# Designing a nanobody against a polymerase beta nucleotidyltransferase domain protein

The target is a bacterial polymerase beta nucleotidyltransferase domain-containing protein.

Target sequence: MSVTEPLKEISARYNLGAVYAFGSRATEVVSQVYGEATSPQFPESDVDIGVQPLPGHRLTAQERVRFSIELEDLLGVGRVDLVVLPEADPFLALDVIRGELLCCADADAQAEDELYVLRRAGDLAPYARERWQLILSGETR

Starting nanobody, numbered sequentially: QLQLVESGGGLVQAGGSMRLSCAASRNFGAYFMGWHRQAPGKQRELVAKIFLDETDYADSVKGRFTISRDNTKNTVYLQMNSLKVEDTAVYYCAAARFSTMEEYWGQGTQVTVSS

Predicted structure:
């Protein structure tokens, strides 16, 4: 059974715009969230989670601990290693958004946040527009 | 990983209308989404694409076809009006993940326009 709705509910209580799984267990975690797989084989292993707070919101140290515990309980994992995207260096932030999106509050806002991360990491807005012109075009690269 | 399932195809008279739907298994906000088509004996060609507020169309369908999306249903649509026999093809939904450029394709839906 999917846990997408419980995850969205937790995310909303902590004023999060998006929640990601990244790192080596990302694919496993996203499959679990969508009810596409059985429980993880290694529930005691760490899971890497990234979050994007809603505009104007921050997570206090206490909120980070509480959120991590709620996710550990929901996912049945021993420890959540949490990254807060606005605080991450550009390359760590890139690793997060290249992981798996678990939920988001607003799809367009989430997409815009990813564009910002790409811009900080040196993937400029003009490059993204050039991708738009080429992507799905059928042209040989 | 993202799965795409097209529906809404079938037989239609020339001059008629039809709407194709593409249901995505997950959120596609950070994906370029598009429709392609392949007529018998021809190469697959882009029909329409959408990302956020931006859309683009093949010249052959401008003014007749409209791509749109509904994020709450994880669905992309292709509204096809003033259909011509030349529009007969298998229509494919496609997605490309913005951050990685990975592409995902549906299995296609047949659209047949009869005179």
């Amino acid at each position: 059974m999917s846990v997408t709705e419980p995850l969205k509910e937790i995310s909303a209580r902590y004023n999060l715009g998006a929640v990601y799984a990244f790192g080596s267990r990302a694919t496993e975690v996203v499959s679990q969230v969508y009810g596409e797989a059985t429980s993880p084989q290694f529930p005691e292993s760490d899971v890497d989670i990234g979050v994007q707070p809603l505009p104007g919101h921050r997570l206090t140290a206490q909120e980070r601990v509480r959120f991590s515990i709620e996710l550990e309980d929901l996912l049945g994992v021993g420890r959540v290693d949490l990254v807060v995207l606005p605080e991450a260096d550009p390359f760590l932030a890139l690793d997060v958004i290249r992981g798996e999106l678990l939920c988001c509050a607003d799809a367009d806002a989430q997409a815009e946040d990813e564009l910002y991360v790409l811009r900080r990491a040196g993937d400029l807005a003009p490059y993204a527009r050039e991708r738009w012109q080429l992507i799905l075009s059928g042209e040989t690269r | 990983q993202l799965q795409l399932v097209e529906s809404g195809g079938g037989l239609v008279q020339a001059g008629g209308s039809m709407r194709l739907s593409c249901a995505a298994s997950r959120n596609f906000g950070a994906y370029f989404m598009g429709w392609h088509r392949q007529a018998p004996g021809k190469q697959r060609e882009l029909v329409a694409k959408i990302f956020l507020d931006e859309t683009d169309y093949a010249d052959s369908v401008k003014g007749r076809f409209t791509i749109s999306r509904d994020n709450t249903k994880n669905t992309v649509y292709l509204q096809m009006n003033s259909l011509k026999v030349e529009d007969t093809a298998v229509y494919y939904c496609a997605a490309a993940r913005f951050s990685t450029m990975e592409e995902y394709w549906g299995q296609g839906t047949q659209v047949t326009v009869s005179s």

All structures and outcomes here are computational predictions, untested by experiment.

## The binder loops along the target helices

The first mutant combines M33V in CDR1 with A96L in CDR3. Binder Met33 only grazes target Leu136, while Ala96 rests against target Ile135 and Leu136. The mutant ranks higher and becomes the current lead. Neither new residue holds a steady contact. Elsewhere, binder Phe51 gains target Leu115, while binder Phe32, Lys49 and Ala94 lose interactions with the helix spanning target Trp132 to Leu136. The loops may settle differently, but the contacts do not clearly explain the gain.

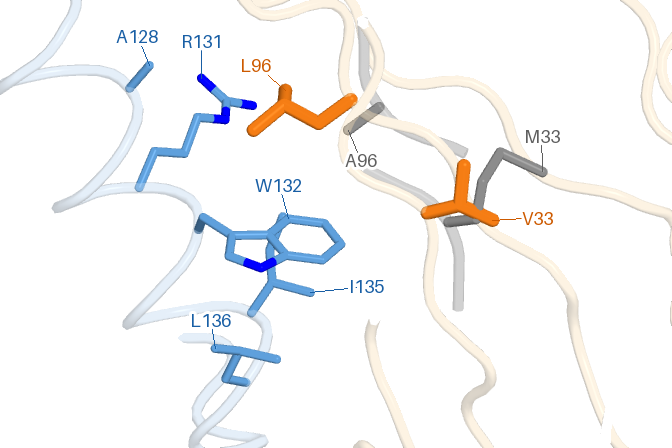
A96L and M33V near target Trp132, Ile135 and Leu136, with old side chains gray, new ones orange and target residues blue. Only one of the repeated predictions is pictured each time, with dashes for its possible hydrogen bonds; the description keeps to bonds found in a majority of the models.

Next come A30L in CDR1 and F98Y in CDR3. Ala30 touches target Ala111, and Phe98 lies on a nonpolar patch of target Leu115, Leu118, Ala125 and Ala128. The pair is computed to be unfavorable and is dropped. Leu30 additionally reaches target Glu114 and Leu115, and Tyr98 hydrogen bonds to the backbone of target Ala125. However, binder positions 51 and 98 both lose target Leu115, and binder Arg26 and Leu52 also give up contacts. The added bulk may displace useful packing.

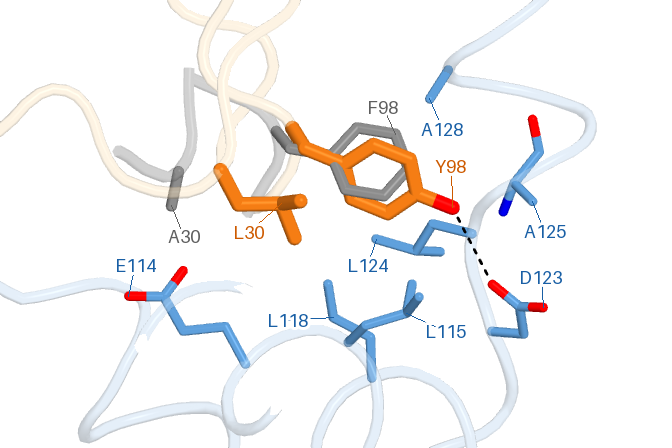
F98Y and A30L beside target Glu114, Leu115, Leu118 and Ala125.

N27Y changes a CDR1 residue lying against target Leu101, and L52H changes a CDR2 residue against target Asp108 and Glu112. Together they are predicted to be severely damaging, so the lead stands. The binder can no longer be placed reliably. Either ring might crowd its site, but there are no dependable contacts to confirm this.

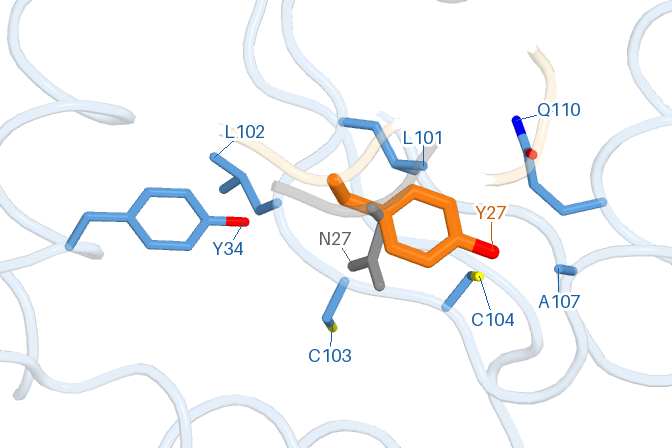
N27Y near target Tyr34, Leu101 and Ala107.

The following mutant carries G29R in CDR1 and R97Q in CDR3. Gly29 brushes target Ala107 and Ala111, while Arg97 hydrogen bonds to the backbone of target Ile97 and Gly99. It ranks far lower and is discarded. With no trustworthy complex, the cause is uncertain: arginine may not fit where glycine sits, or the shorter, neutral glutamine may miss the backbone carbonyls.

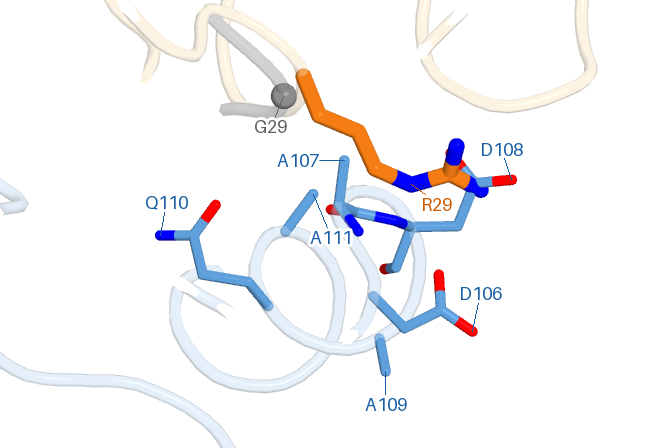
G29R laid onto the earlier design's pose, near target Ala107, Asp108 and Ala111.

## CDR3 and the neighboring loops

D56S alters a CDR2 residue with no steady target contact, and F98L replaces the ring on the nonpolar patch around target Leu115 and Leu118. This pair is predicted to strengthen binding, and both substitutions enter the lead. Leu98 keeps those leucines while letting go of target Ala125 and Ala128. Its neighbor Ser99 now nestles against target Ile97 and Arg98 and hydrogen bonds to the Ile97 backbone, although binder Arg26 loses a salt bridge to target Glu100. A smaller hydrophobe plausibly lets CDR3 seat more closely, but D56S may also contribute.

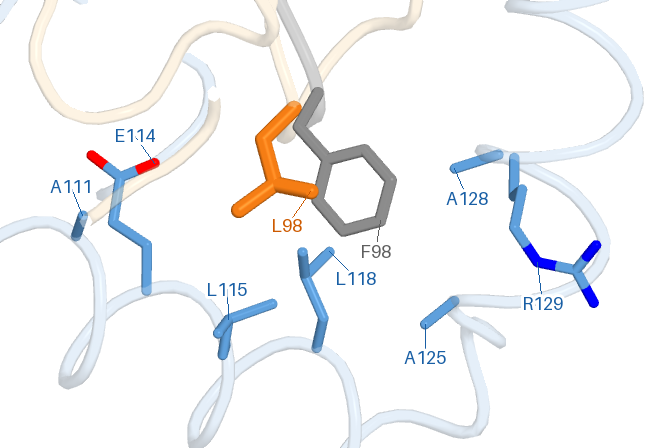
F98L among target Leu115, Leu118, Ala125 and Ala128.

A30N puts a polar amide where the binder meets target Ala111, and R97S shortens the side chain that reaches the backbone of target Ile97 and Gly99. The result is computed to be highly unfavorable and is not kept. No convincing binding arrangement emerges. Serine probably cannot span the distance that arginine does, and asparagine may be costly to bury against a methyl group.

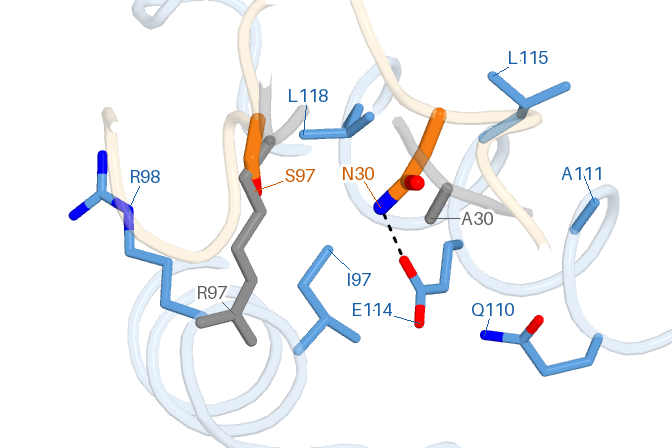
A30N and R97S with target Ile97, Arg98 and Ala111.

K49D in CDR2 and M101D in CDR3 both introduce acids. In the lead, Lys49 leans on target Trp132, and Met101 on target Ala128 and Arg131. The mutant ranks lower, leaving the lead unchanged. The binder adopts a different pose, with salt bridges from Asp49 to target Arg129 and from Asp101 to target Arg131. Charged groups must shed water to pair, so these bridges may not repay the lost nonpolar packing.

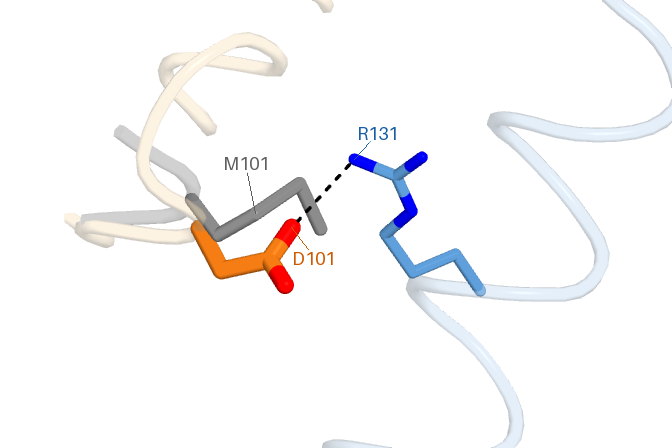
M101D beside target Arg131, with the old binder laid onto the new pose.

G29Y is paired with S99Q. Gly29 lies just within reach of target Ala107 and Ala111, and Ser99 is tucked against target Ile97 and Arg98, hydrogen bonding to both. Binding is predicted to weaken greatly, and neither substitution is retained. The binder's position becomes uncertain, perhaps because one or both sites lack room for a larger side chain.

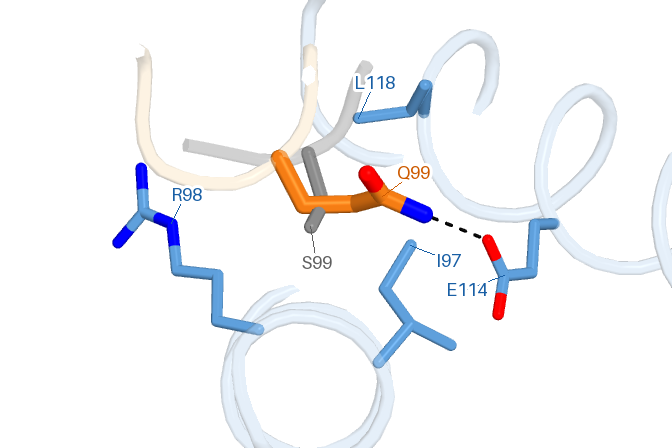
S99Q near target Ile97, Arg98, Glu114 and Leu118.

## Arg26 and the hydrophobic surfaces

R26G removes a CDR1 side chain that lies along target Val30 and Tyr34 and forms a salt bridge with target Glu36. With it, F51Y adds a hydroxyl to the CDR2 ring touching target Leu115. This mutant ranks far below the lead and is set aside. It yields no dependable complex. Losing the arginine's packing and charge is a plausible cause, and glycine may loosen the loop, but this mutant cannot separate the substitutions.

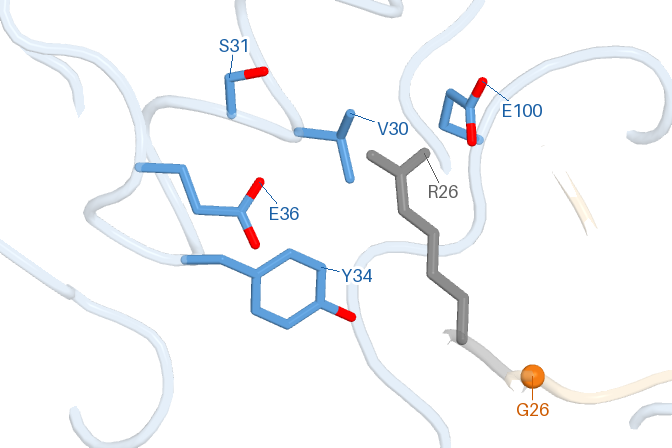
R26G near target Val30, Tyr34 and Glu36.

Within CDR3, L96F enlarges a residue that by now touches target Trp132, and E103D shortens one touching target Ile135. The combination is predicted to be damaging, and the lead stays. Phe96 contacts Ile135 instead, Asp103 only skims target Arg131, and binder Leu98 loses target Leu115. The ring may nudge CDR3 away from the leucine patch, though the shorter acid could share responsibility.

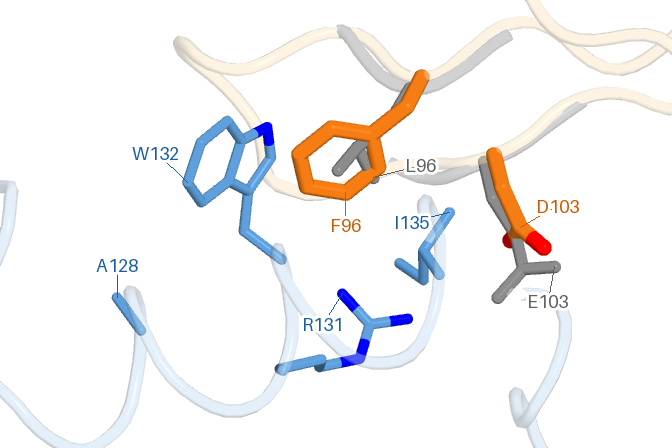
L96F and E103D beside target Arg131, Trp132 and Ile135.

The next substitutions are F32Y in CDR1 and T100A in CDR3. Phe32 sits against target Ala128 and Trp132, and Thr100 against target Arg98. They are computed to be strongly unfavorable and are dropped. Tyr32 keeps only Trp132, Ala100 has no lasting contact, and binder Leu98 leaves both target Leu115 and Leu118. A hydroxyl in nonpolar surroundings, or the missing support from threonine, may unseat CDR3.

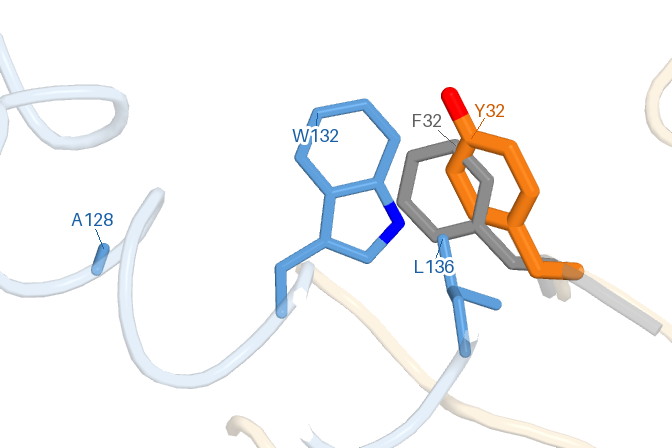
F32Y with target Ala128, Trp132 and Leu136.

F51Y returns, now with A95K in CDR3. Phe51 contacts target Leu115, whereas Ala95 has no steady partner on the target. The mutant ranks lower and is not carried forward. Tyr51 still meets Leu115, and Lys95 finds no partner. Binder Leu98, however, shifts from target Leu115 and Leu118 to Trp132, which binder Lys49 releases. The cost again seems indirect, arising from a displaced Leu98.

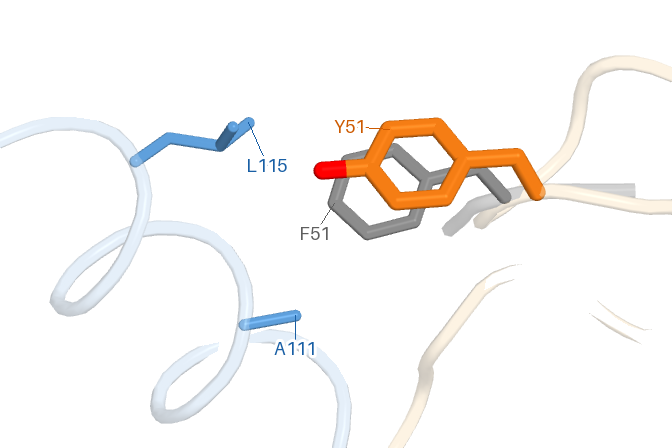
F51Y next to target Ala111 and Leu115.

Another mutant joins R26G to K49H, replacing the arginine that meets target Val30, Tyr34 and Glu36 and the CDR2 lysine on target Trp132. The pair is predicted to weaken binding sharply, so the lead is unchanged. No reliable placement is found. Both R26G mutants behave this way, while F51Y with another partner still gives a defined complex. That suggests Arg26 is an anchor, although it is never changed alone.

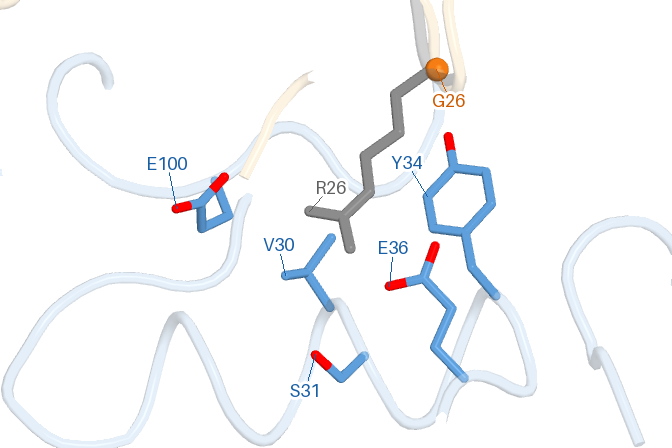
R26G laid onto the earlier design's pose, with target Val30, Tyr34 and Glu36.

## The base of CDR3 and the target backbone

V33M restores the original CDR1 methionine, and L96V trims the CDR3 leucine. Val33 makes only glancing contact with target Trp132, while Leu96 rests against it. The mutant is predicted to be advantageous and becomes the current lead. Neither new residue touches the target steadily, so direct contacts do not explain the result. These positions may instead shape how the binder's own loops fit together.

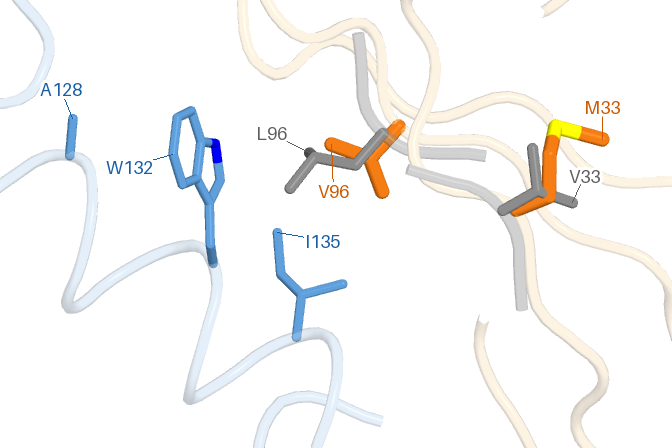
L96V and V33M near target Ala128, Trp132 and Ile135.

R97F and S99G replace the CDR3 side chains that hydrogen bond to the target backbone, Arg97 at target Ile97 and Gly99, and Ser99 at target Ile97. This mutant ranks much lower and is discarded. Its binding geometry cannot be assigned with confidence. Neither replacement has a side-chain hydrogen bond donor, which probably leaves the loop poorly secured.

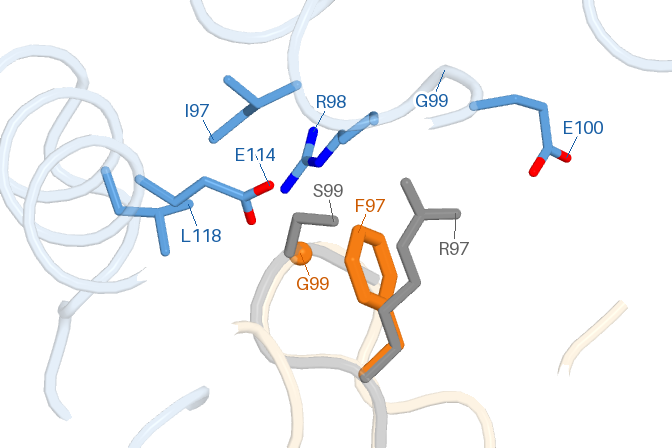
R97F and S99G laid onto the earlier design's pose, near target Ile97, Arg98 and Gly99.

R97S is then combined with E103D. Arg97 holds the backbone of target Ile97 and Gly99, while Glu103 now only brushes target Ile135. The pair is computed to be unfavorable, and the lead stands. Neither new residue keeps a steady contact, though binder Met101 gains target Ile135. The lost hydrogen bonds are the likely cost. The drop is milder than with A30N and R97S, hinting that Asn30 adds harm of its own, although the leads differ.

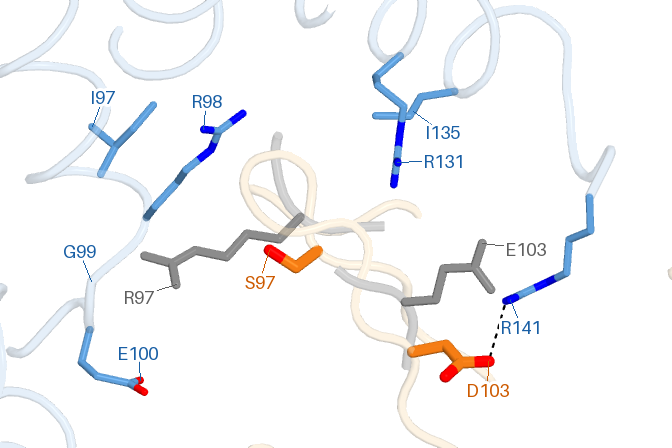
R97S and E103D with target Ile97, Gly99, Arg131 and Ile135.

## The interface as a whole

The best design is the lead produced by V33M and L96V. It differs from the start by D56S, A96V and F98L, ranks far higher, and has a confidently predicted interface.

Final sequence: QLQLVESGGGLVQAGGSMRLSCAASRNFGAYFMGWHRQAPGKQRELVAKIFLDETSYADSVKGRFTISRDNTKNTVYLQMNSLKVEDTAVYYCAAVRLSTMEEYWGQGTQVTVSS

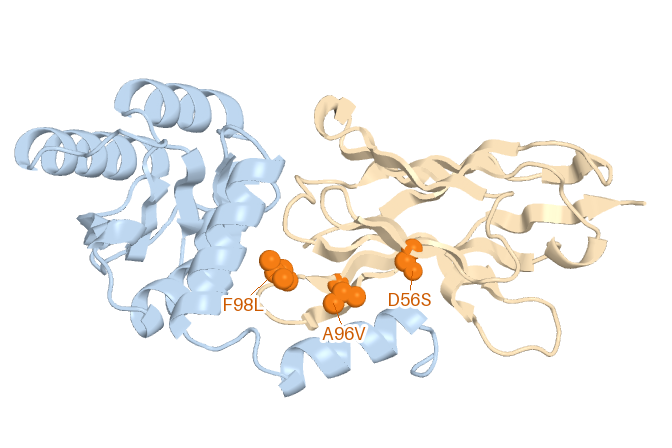
The final complex, with the target pale blue, the binder pale orange and the side chains that differ from the start as orange spheres.

Because substitutions come in pairs, preferences at single positions are inferences. The predictions favor arginine at binder position 26, against target Tyr34 and Glu36, and at 97, reaching the backbone of target Ile97 and Gly99. A small hydrogen bonding Ser99 and its neighbor Thr100 engage target Arg98. They also favor compact nonpolar packing: binder Leu98 on target Leu115 and Leu118, with binder Phe51, Phe32, Ala30 and Met101 on target Leu115, Trp132, Ala111 and Arg131, respectively. Binder Leu52 and the framework residues Arg69 and Asn71 surround target Asp108, though the framework is untested. A medium aliphatic residue appears to suit position 96.

The predictions disfavor mutants with added bulk at binder positions 27, 29, 30 or 99, tyrosine at 32, 51 or 98, or acids at 49 and 101. New hydrogen bonds and salt bridges do not ensure a higher rank, and mutants that pull position 98 off target Leu115 consistently rank lower.